# Fitting a minibinder to the acidic loops and aromatic rings of a YkgJ family protein

How does a small helical protein grip a surface that mixes exposed carboxylates with aromatic rings? Charged groups need partners that compensate for the water they give up, while rings need something to lie against. That is the problem posed by this site on a YkgJ family cysteine cluster protein from Bacillota. All structures and binding outcomes here are computed predictions, with no assay behind them.

Target sequence: MDYKKIYKLAYDYMDNSIIDGDCGELCNYHCCRDFDSDGEKLGIYLMPYEYESMLRNSRFLEGVKVEKHSSKDYFISKKIKFLHYIFCGVESKCLREYRPIQCRTYPFEPHLEDDTLSLVVEKDQVHDCPLLSDTSKWREEFVRGIYMGWKELITIPKVYEFVVYESRRRVLERNISLILSDFSNDFIKRL

Starting binder, 64 residues: MAKSSKKEQKVRKFAEKYPEYEEAREGVELAREESVEVVKEYLLKAFEENGRDIEILRKFLETL

Folding the sequences together gives this model.
């Protein structure tokens, strides 16, 4: 399986802006610089093989701390050996072409139930993202691009497992505020 | 796949490993908003009040 080819295709699908213009300018790039209640910077997980395929040896990693997290101590499926967890070093605008899948997907999450892919917005939000309070500005080509990107990514068995594991947690915790489904045509069903 | 704290992730893992300790699930929500110190104090009190295995909790808290 050619992971770099799959990730390149997904990155291309997910290259649309969620709004007309740069969403980071709405919040002064808040989600890139957020901290937890102990003053530790919030990090993001890279998807399985994303580090090796897209980010290793790139300029994006200059000044970026990287950790490996496993199911021993973190909420990660035992079927996944580990995930890279990164702390972005940017104070403002990052290198857009290297934005990880999770940054490209936000504020959505991929969701799998009964082998059916949808996009969801979680109820419990860590960031105060202004796009969550004004959904009228969301571009349909952005949403559809995120869906198409994840449709490619879940062909990788460990990516599929990651999404299923998070989806089960999300259902158990009752942590869904919005579901976007039915991407078969120009209609995106909102529930 | 919003950014999340390591503290929240570790508490969520603990709650998954010990589903019989219902109060650990409440610790996940607390970890989202409160310091490590507050989370530790909550879990110790809740485990003691419910007669849970304190030694299992203490080992977990060392990782937090």
């Amino acid at each position: 399986m050619d992971y770099k080819k799959i990730y390149k295709l997904a990155y291309d699908y997910m290259d649309n802006s969620i709004i007309d213009g740069d969403c980071g300018e709405l919040c002064n790039y808040h989600c890139c610089r957020d901290f937890d209640s102990d003053g530790e910077k919030l990090g993001i997980y890279l998807m399985p093989y994303e580090y090796e395929s897209m980010l290793r040896n790139s300029r994006f990693l200059e000044g970026v701390k990287v950790e490996k997290h496993s199911s021993k101590d973190y909420f990660i499926s035992k079927k996944i050996k580990f995930l890279h967890y990164i702390f972005c070093g940017v104070e403002s605008k990052c290198l857009r072409e290297y934005r990880p899948i999770q940054c490209r997907t936000y504020p959505f999450e991929p969701h799998l139930e009964d082998d059916t892919l949808s996009l969801v917005v979680e109820k419990d939000q860590v960031h105060d993202c202004p796009l969550l309070s004004d959904t009228s500005k969301w571009r349909e080509e952005f949403v559809r691009g995120i869906y198409m990107g994840w449709k490619e990514l879940i062909t990788i068995p460990k990516v599929y497992e990651f999404v299923v594991y998070e989806s089960r947690r999300r259902v158990l915790e009752r942590n869904i505020s919005l579901i976007l489904s039915d991407f078969s045509n120009d209609f995106i069903k909102r529930l | 796949m919003a950014k999340s704290s390591k503290k929240e992730q570790k508490v969520r893992k603990f709650a998954e490993k010990y589903p019989e300790y219902e109060e650990a699930r409440e610790g996940v929500e607390l970890a989202r908003e409160e310091s490590v110190e507050v989370v530790k104090e909550y879990l110790l009190k809740a485990f003691e009040e419910n007669g849970r295995d304190i030694e299992i909790l203490r080992k977990f808290l060392e990782t937090l």

The binder meets the target through its N-terminal loop, its first helix, and the stretch joining its second and third helices. A script chooses the changes, making each candidate from the running best, which at first is the starting binder.

## S5M and E34N

Both positions lie in binder loops. S5 rests against target D36, and E34 makes a backbone hydrogen bond to target S37. Predicted binding moves sharply downward, and the pair is dropped.

No reliable pose emerges. Methionine may be too bulky and greasy beside an aspartate, but its effect cannot be separated from that of E34N.

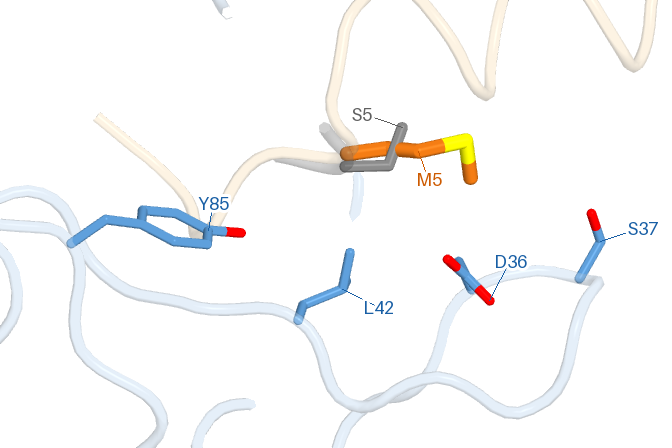
S5M near target D36, S37, L42 and Y85, with the old side chain gray, the new one orange and target residues blue. These views use one predicted model apiece and draw its polar contacts as dashes; only those that persist from model to model count as bonds in the text.

## R12P and R32E

R12, in the binder's first helix, lies against target F75 and R169 and forms a salt bridge with E173. R32, in the second helix, pairs with target D124. Modelled affinity is far lower than for the running best, which stays.

The candidate finds no convincing placement. Proline probably disrupts the helix, and glutamate would bring a negative charge toward D124.

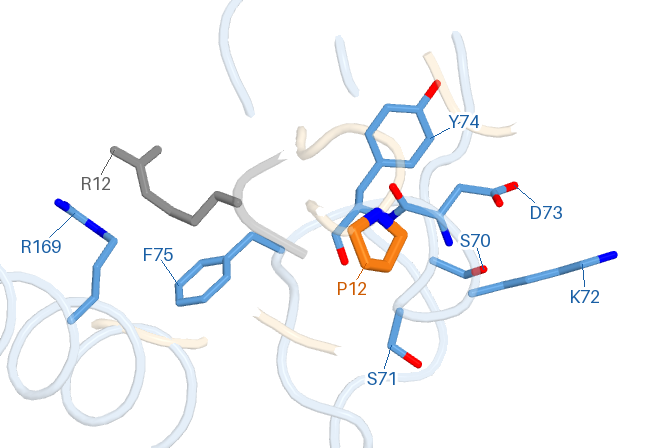
R12P laid onto the earlier pose, near target D73, Y74, F75 and R169.

## S4V and E33F

Binder S4, in the N-terminal loop, hydrogen-bonds through its backbone to target Y85. E33, ending the second helix, only grazes target S37. With both changes in place, the binder is predicted to outbind the running best, and it takes over.

V4 keeps the Y85 bond, leans on target Y45 and adds a backbone bond with G43. F33 bonds to S37 through its backbone, while binder Q9 gains hydrogen bonds to target Y45 and F75. Valine may seat the loop more snugly, though this candidate cannot divide the credit.

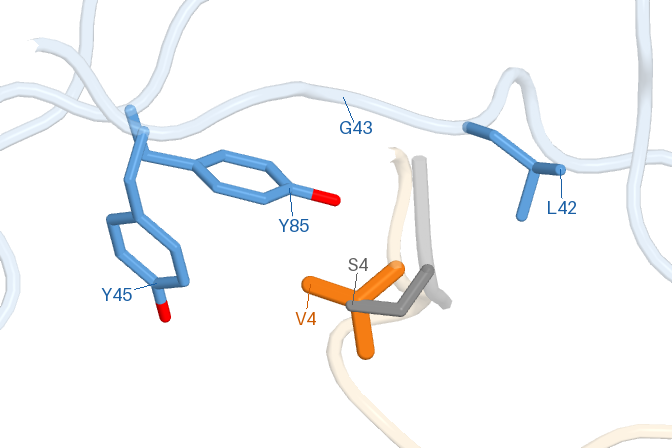
S4V beside target L42, G43, Y45 and Y85.

## K6R, R32K and V36T

Binder K6, in the first helix, pairs with target E67 amid H69, Y74 and Y85. R32 touches target D124 and V126, bridging to D124 and E173 but sitting near the positive R169. V36, in the third helix, touches target D38 and bonds to it through its backbone. The predicted direction is upward, and all three changes carry forward.

R6 keeps the E67 salt bridge and lies against target Y85 and F87. K32 loses its salt bridges but also the unfavorable neighbor R169. T36 adds a hydrogen bond to D38, plausibly because a hydroxyl suits a carboxylate better than a methyl does. Any of these could contribute.

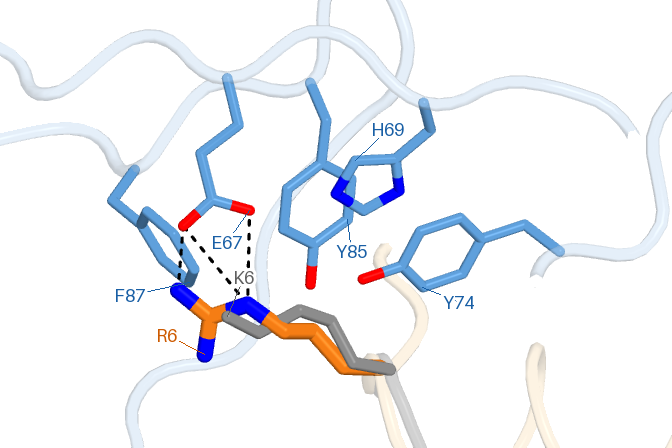
K6R among target E67, H69, Y74, Y85 and F87.

## R12S, V28H and K32A

Binder R12 contacts target F75, R169 and E173. In the second helix, V28 brushes target E173, and K32 rests on D124 and V126. Computed affinity falls far below the running best, so these changes are discarded.

The pose shifts. S12 lies against target Y74 and F75 without the E173 salt bridge, H28 meets F75, and A32 scarcely reaches V126. Shortening two long, positive side chains likely loosens this acidic flank, although histidine may also interfere.

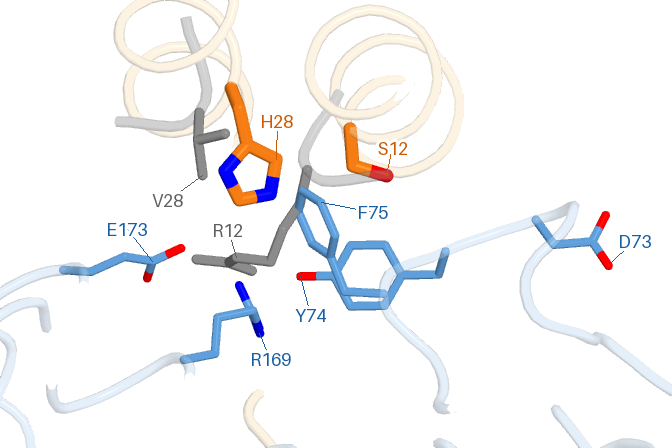
R12S and V28H near target D73, Y74, F75, R169 and E173.

## A2L and K10R

Binder A2, in the N-terminal loop, touches target Y106 and makes a backbone bond to E109. K10, in the first helix, lies on target Y74. With these changes, the binder is expected to roughly match the running best, which is retained.

L2 reaches target C31, Q102, C103, Y106 and H127 but loses the E109 bond. R10 keeps Y74 and adds a bond to the backbone of target D73. Gains and losses may cancel, and more contact need not improve the prediction.

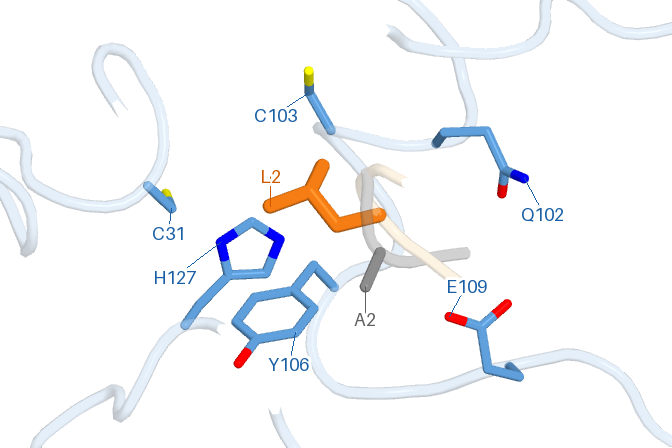
A2L beside target C31, Q102, C103, Y106, E109 and H127.

## V4P, Q9L and K32R

Binder V4 touches target Y45 and bonds through its backbone to G43 and Y85. Q9, in the first helix, nestles among target Y45, Y74 and F75, hydrogen-bonding to Y45 and the F75 backbone. K32 rests on target D124 and V126. Predicted binding heads steeply downward, and none of the changes is kept.

P4 preserves the backbone bonds, but L9 only lies against target Y74 and Y85, and R32 hardly touches V126. Binder R12 and K13 also lose contacts. Leucine cannot reproduce glutamine's side-chain hydrogen bonds, making Q9L a plausible but unproven cause.

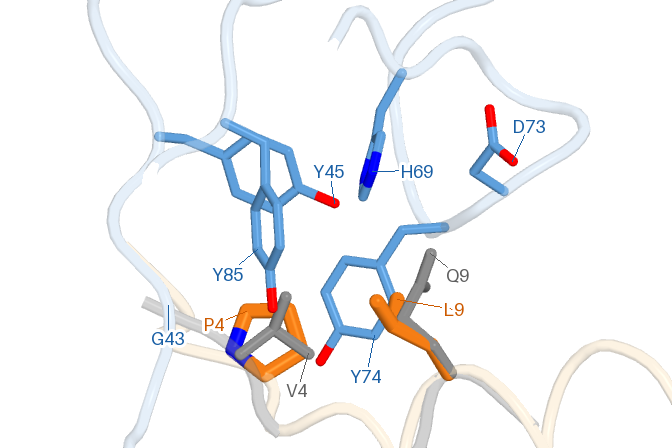
Q9L and V4P near target G43, Y45, Y74 and Y85, with the old binder laid onto the new pose.

## K7A and T36I

Binder K7, in the first helix, forms a salt bridge with target D38, and T36 hydrogen-bonds to the same aspartate. Modelled affinity is much lower, leaving the running best in place.

No trustworthy pose is found. Both replacements are nonpolar, so D38 would probably be left without side-chain partners from either helix.

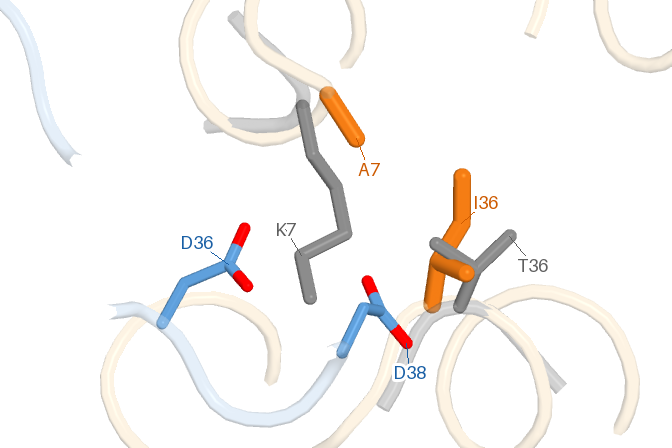
T36I and K7A laid onto the earlier pose, near target D36 and D38.

## V4K

Binder V4 leans on target Y45, with backbone bonds to G43 and Y85. With lysine here, the binder is predicted to outperform the running best, and it replaces it.

K4 gives up Y45 and G43, keeps Y85 and forms a salt bridge with target E166, despite the nearby R169. Elsewhere, binder K7 bonds to target S37 and binder K32 pairs with target E173. This lone change earns the credit, probably because lysine has the reach and charge to engage E166.

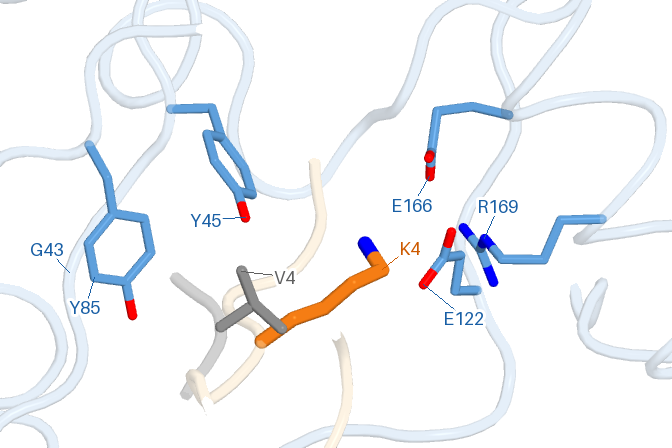
V4K near target G43, Y45, Y85, E122, E166 and R169.

## A2I and K4V

Binder A2 makes its backbone bond to target E109, while K4 bonds to target Y85 and pairs with E166. The predicted trend is downward, so A2 and K4 stay.

I2 contacts target C31, C103, Y106 and H127 but loses E109. V4 recovers Y45 and G43 at the expense of E166. The decline fits the earlier preference for lysine over valine, though isoleucine may contribute.

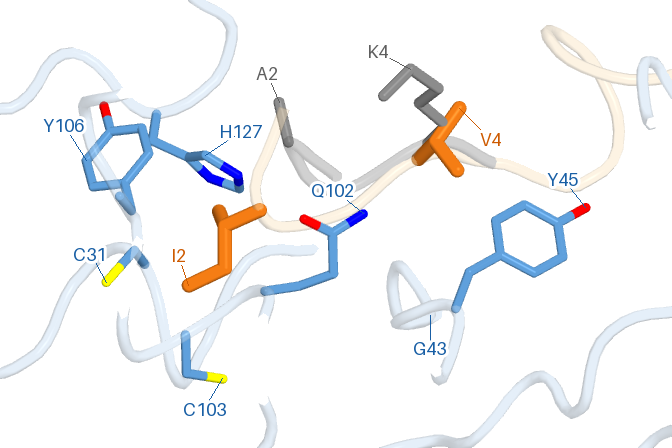
A2I and K4V near target C31, G43, Y45, Y106 and H127, with the old binder laid onto the new pose.

## E37K

E37, in the binder's third helix, has no lasting contact with the target. Computed affinity is similar to the running best, and the change is not adopted.

K37 makes no lasting contact either. Extra positive charge seems to offer little without a partner in reach.

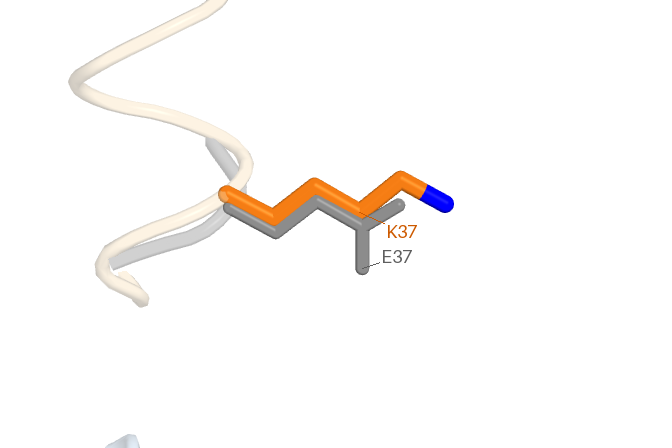
E37K, with no target residue close enough to draw.

## F33E

Binder F33 touches target D124 and makes a backbone bond to S37. With glutamate restored, the binder is predicted to do about as well as the running best, which keeps F33.

E33 merely skims S37, while binder K3 and K4 pick up contacts with target G43 and Y45, respectively. The ring looks dispensable here, hinting that S4V mattered more when the two arrived together.

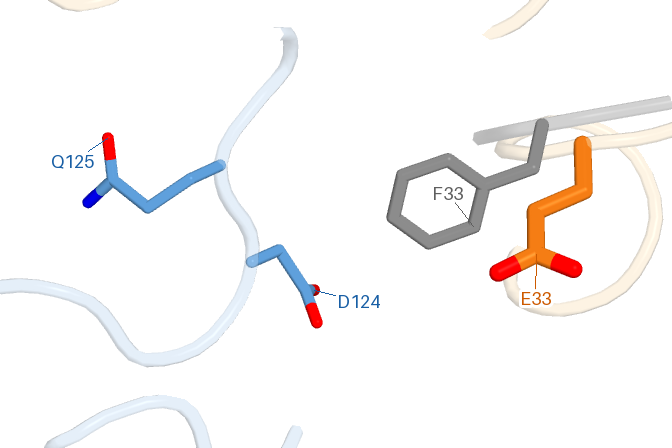
F33E beside target D124 and Q125.

## Y21E and A46G

Neither binder Y21, in a loop, nor A46, in the third helix, steadily touches the target. Predicted binding goes down, and the pair is set aside.

The replacements make no steady contact either, so the interface does not explain the result. Losing a ring and putting flexible glycine into a helix may weaken the binder's own fold.

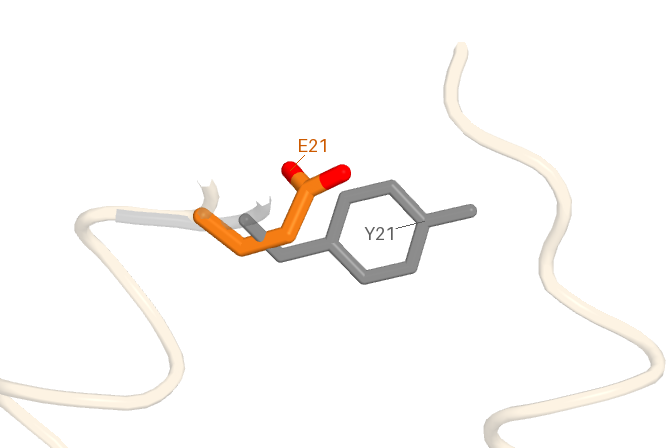
Y21E, with no target residue near enough to appear.

## Q9P

Binder Q9 lies against target Y45 and Y74 and hydrogen-bonds to Y45 and the F75 backbone. Expected affinity is far below the running best, so glutamine remains.

The candidate has no dependable pose. Proline lacks both glutamine's side-chain amide and a backbone NH, so it probably removes hydrogen bonds while straining the helix.

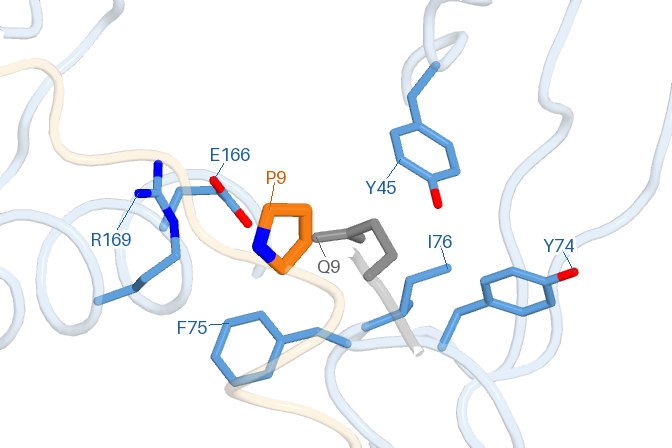
Q9P laid onto the earlier pose, near target Y45, Y74, F75 and I76.

## Q9P, K13Q and E29K

Binder Q9 holds target Y45, Y74 and F75. One helical turn along, K13 lies across target D73, Y74 and F75 and bonds to the S71 backbone. E29, in the second helix, sits near the like charges of target D124 and E173. With these changes, the binder is predicted to fall far short of the running best, which stands.

Again no credible pose appears. Q9P does this alone, so any benefit from reversing the charge at position 29 could be hidden.

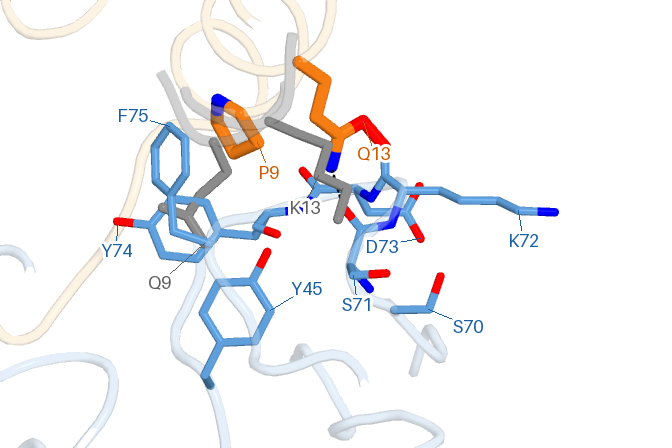
K13Q and Q9P near target Y45, S71, D73, Y74 and F75.

## K3E, F33Y and T36N

Binder K3, in the N-terminal loop, pairs with target D34, bonds to the C31 backbone and touches L42 and I44. F33 contacts target S37 and D124, and T36 bonds to target D38. Predicted binding drops steeply, and the changes are rejected.

No pose can be assigned with confidence. Glutamate facing the acidic loop around D34 is the likeliest problem, though the other changes are not tested alone.

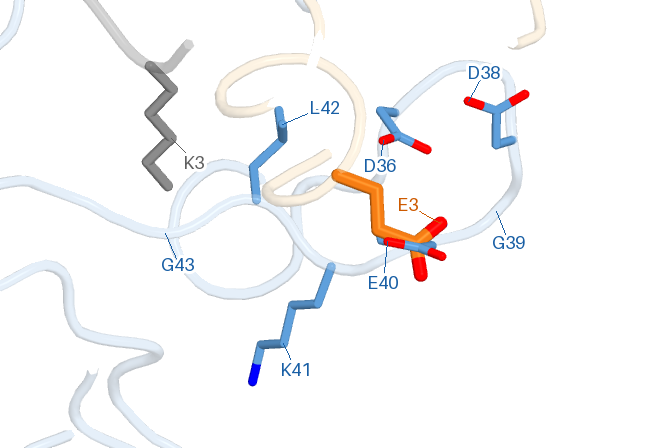
K3E laid onto the earlier pose, near target D36, D38, E40 and L42.

## What this target wants

The best design overall comes from the V4K candidate. It differs from the start by S4K, K6R, R32K, E33F and V36T, and is predicted to bind far better, with a confidently modelled interface.

Final sequence: MAKKSRKEQKVRKFAEKYPEYEEAREGVELAKFESTEVVKEYLLKAFEENGRDIEILRKFLETL

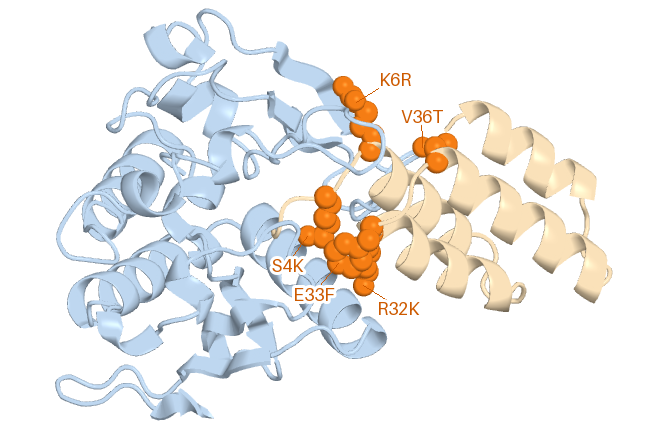
The final complex, with the target pale blue, the binder pale orange and side chains that differ from the start as orange spheres.

The predictions favor long, positive side chains placed within reach of specific carboxylates. Binder K3 meets target D34, K4 meets E166, R6 meets E40 and E67, K7 meets D38, R12 meets E173, and K32 meets D124 and E173. Only lysine at position 4 is supported by a change made alone.

At the target's aromatic patch of Y45, Y74 and F75, they favor an intact first helix that both packs and hydrogen-bonds, with glutamine at binder position 9 and long side chains at 10, 12 and 13. A small hydroxyl-bearing residue at binder position 36 appears to suit target D38. Positions 33 and 37 look tolerant, and extra bulk at position 2 shows no predicted benefit.

The predictions argue against proline in the first helix, most clearly at position 9. Less directly, they warn against turning the positive anchors acidic or short, stripping target D38 of its polar partners, and disturbing residues that may support the binder's fold.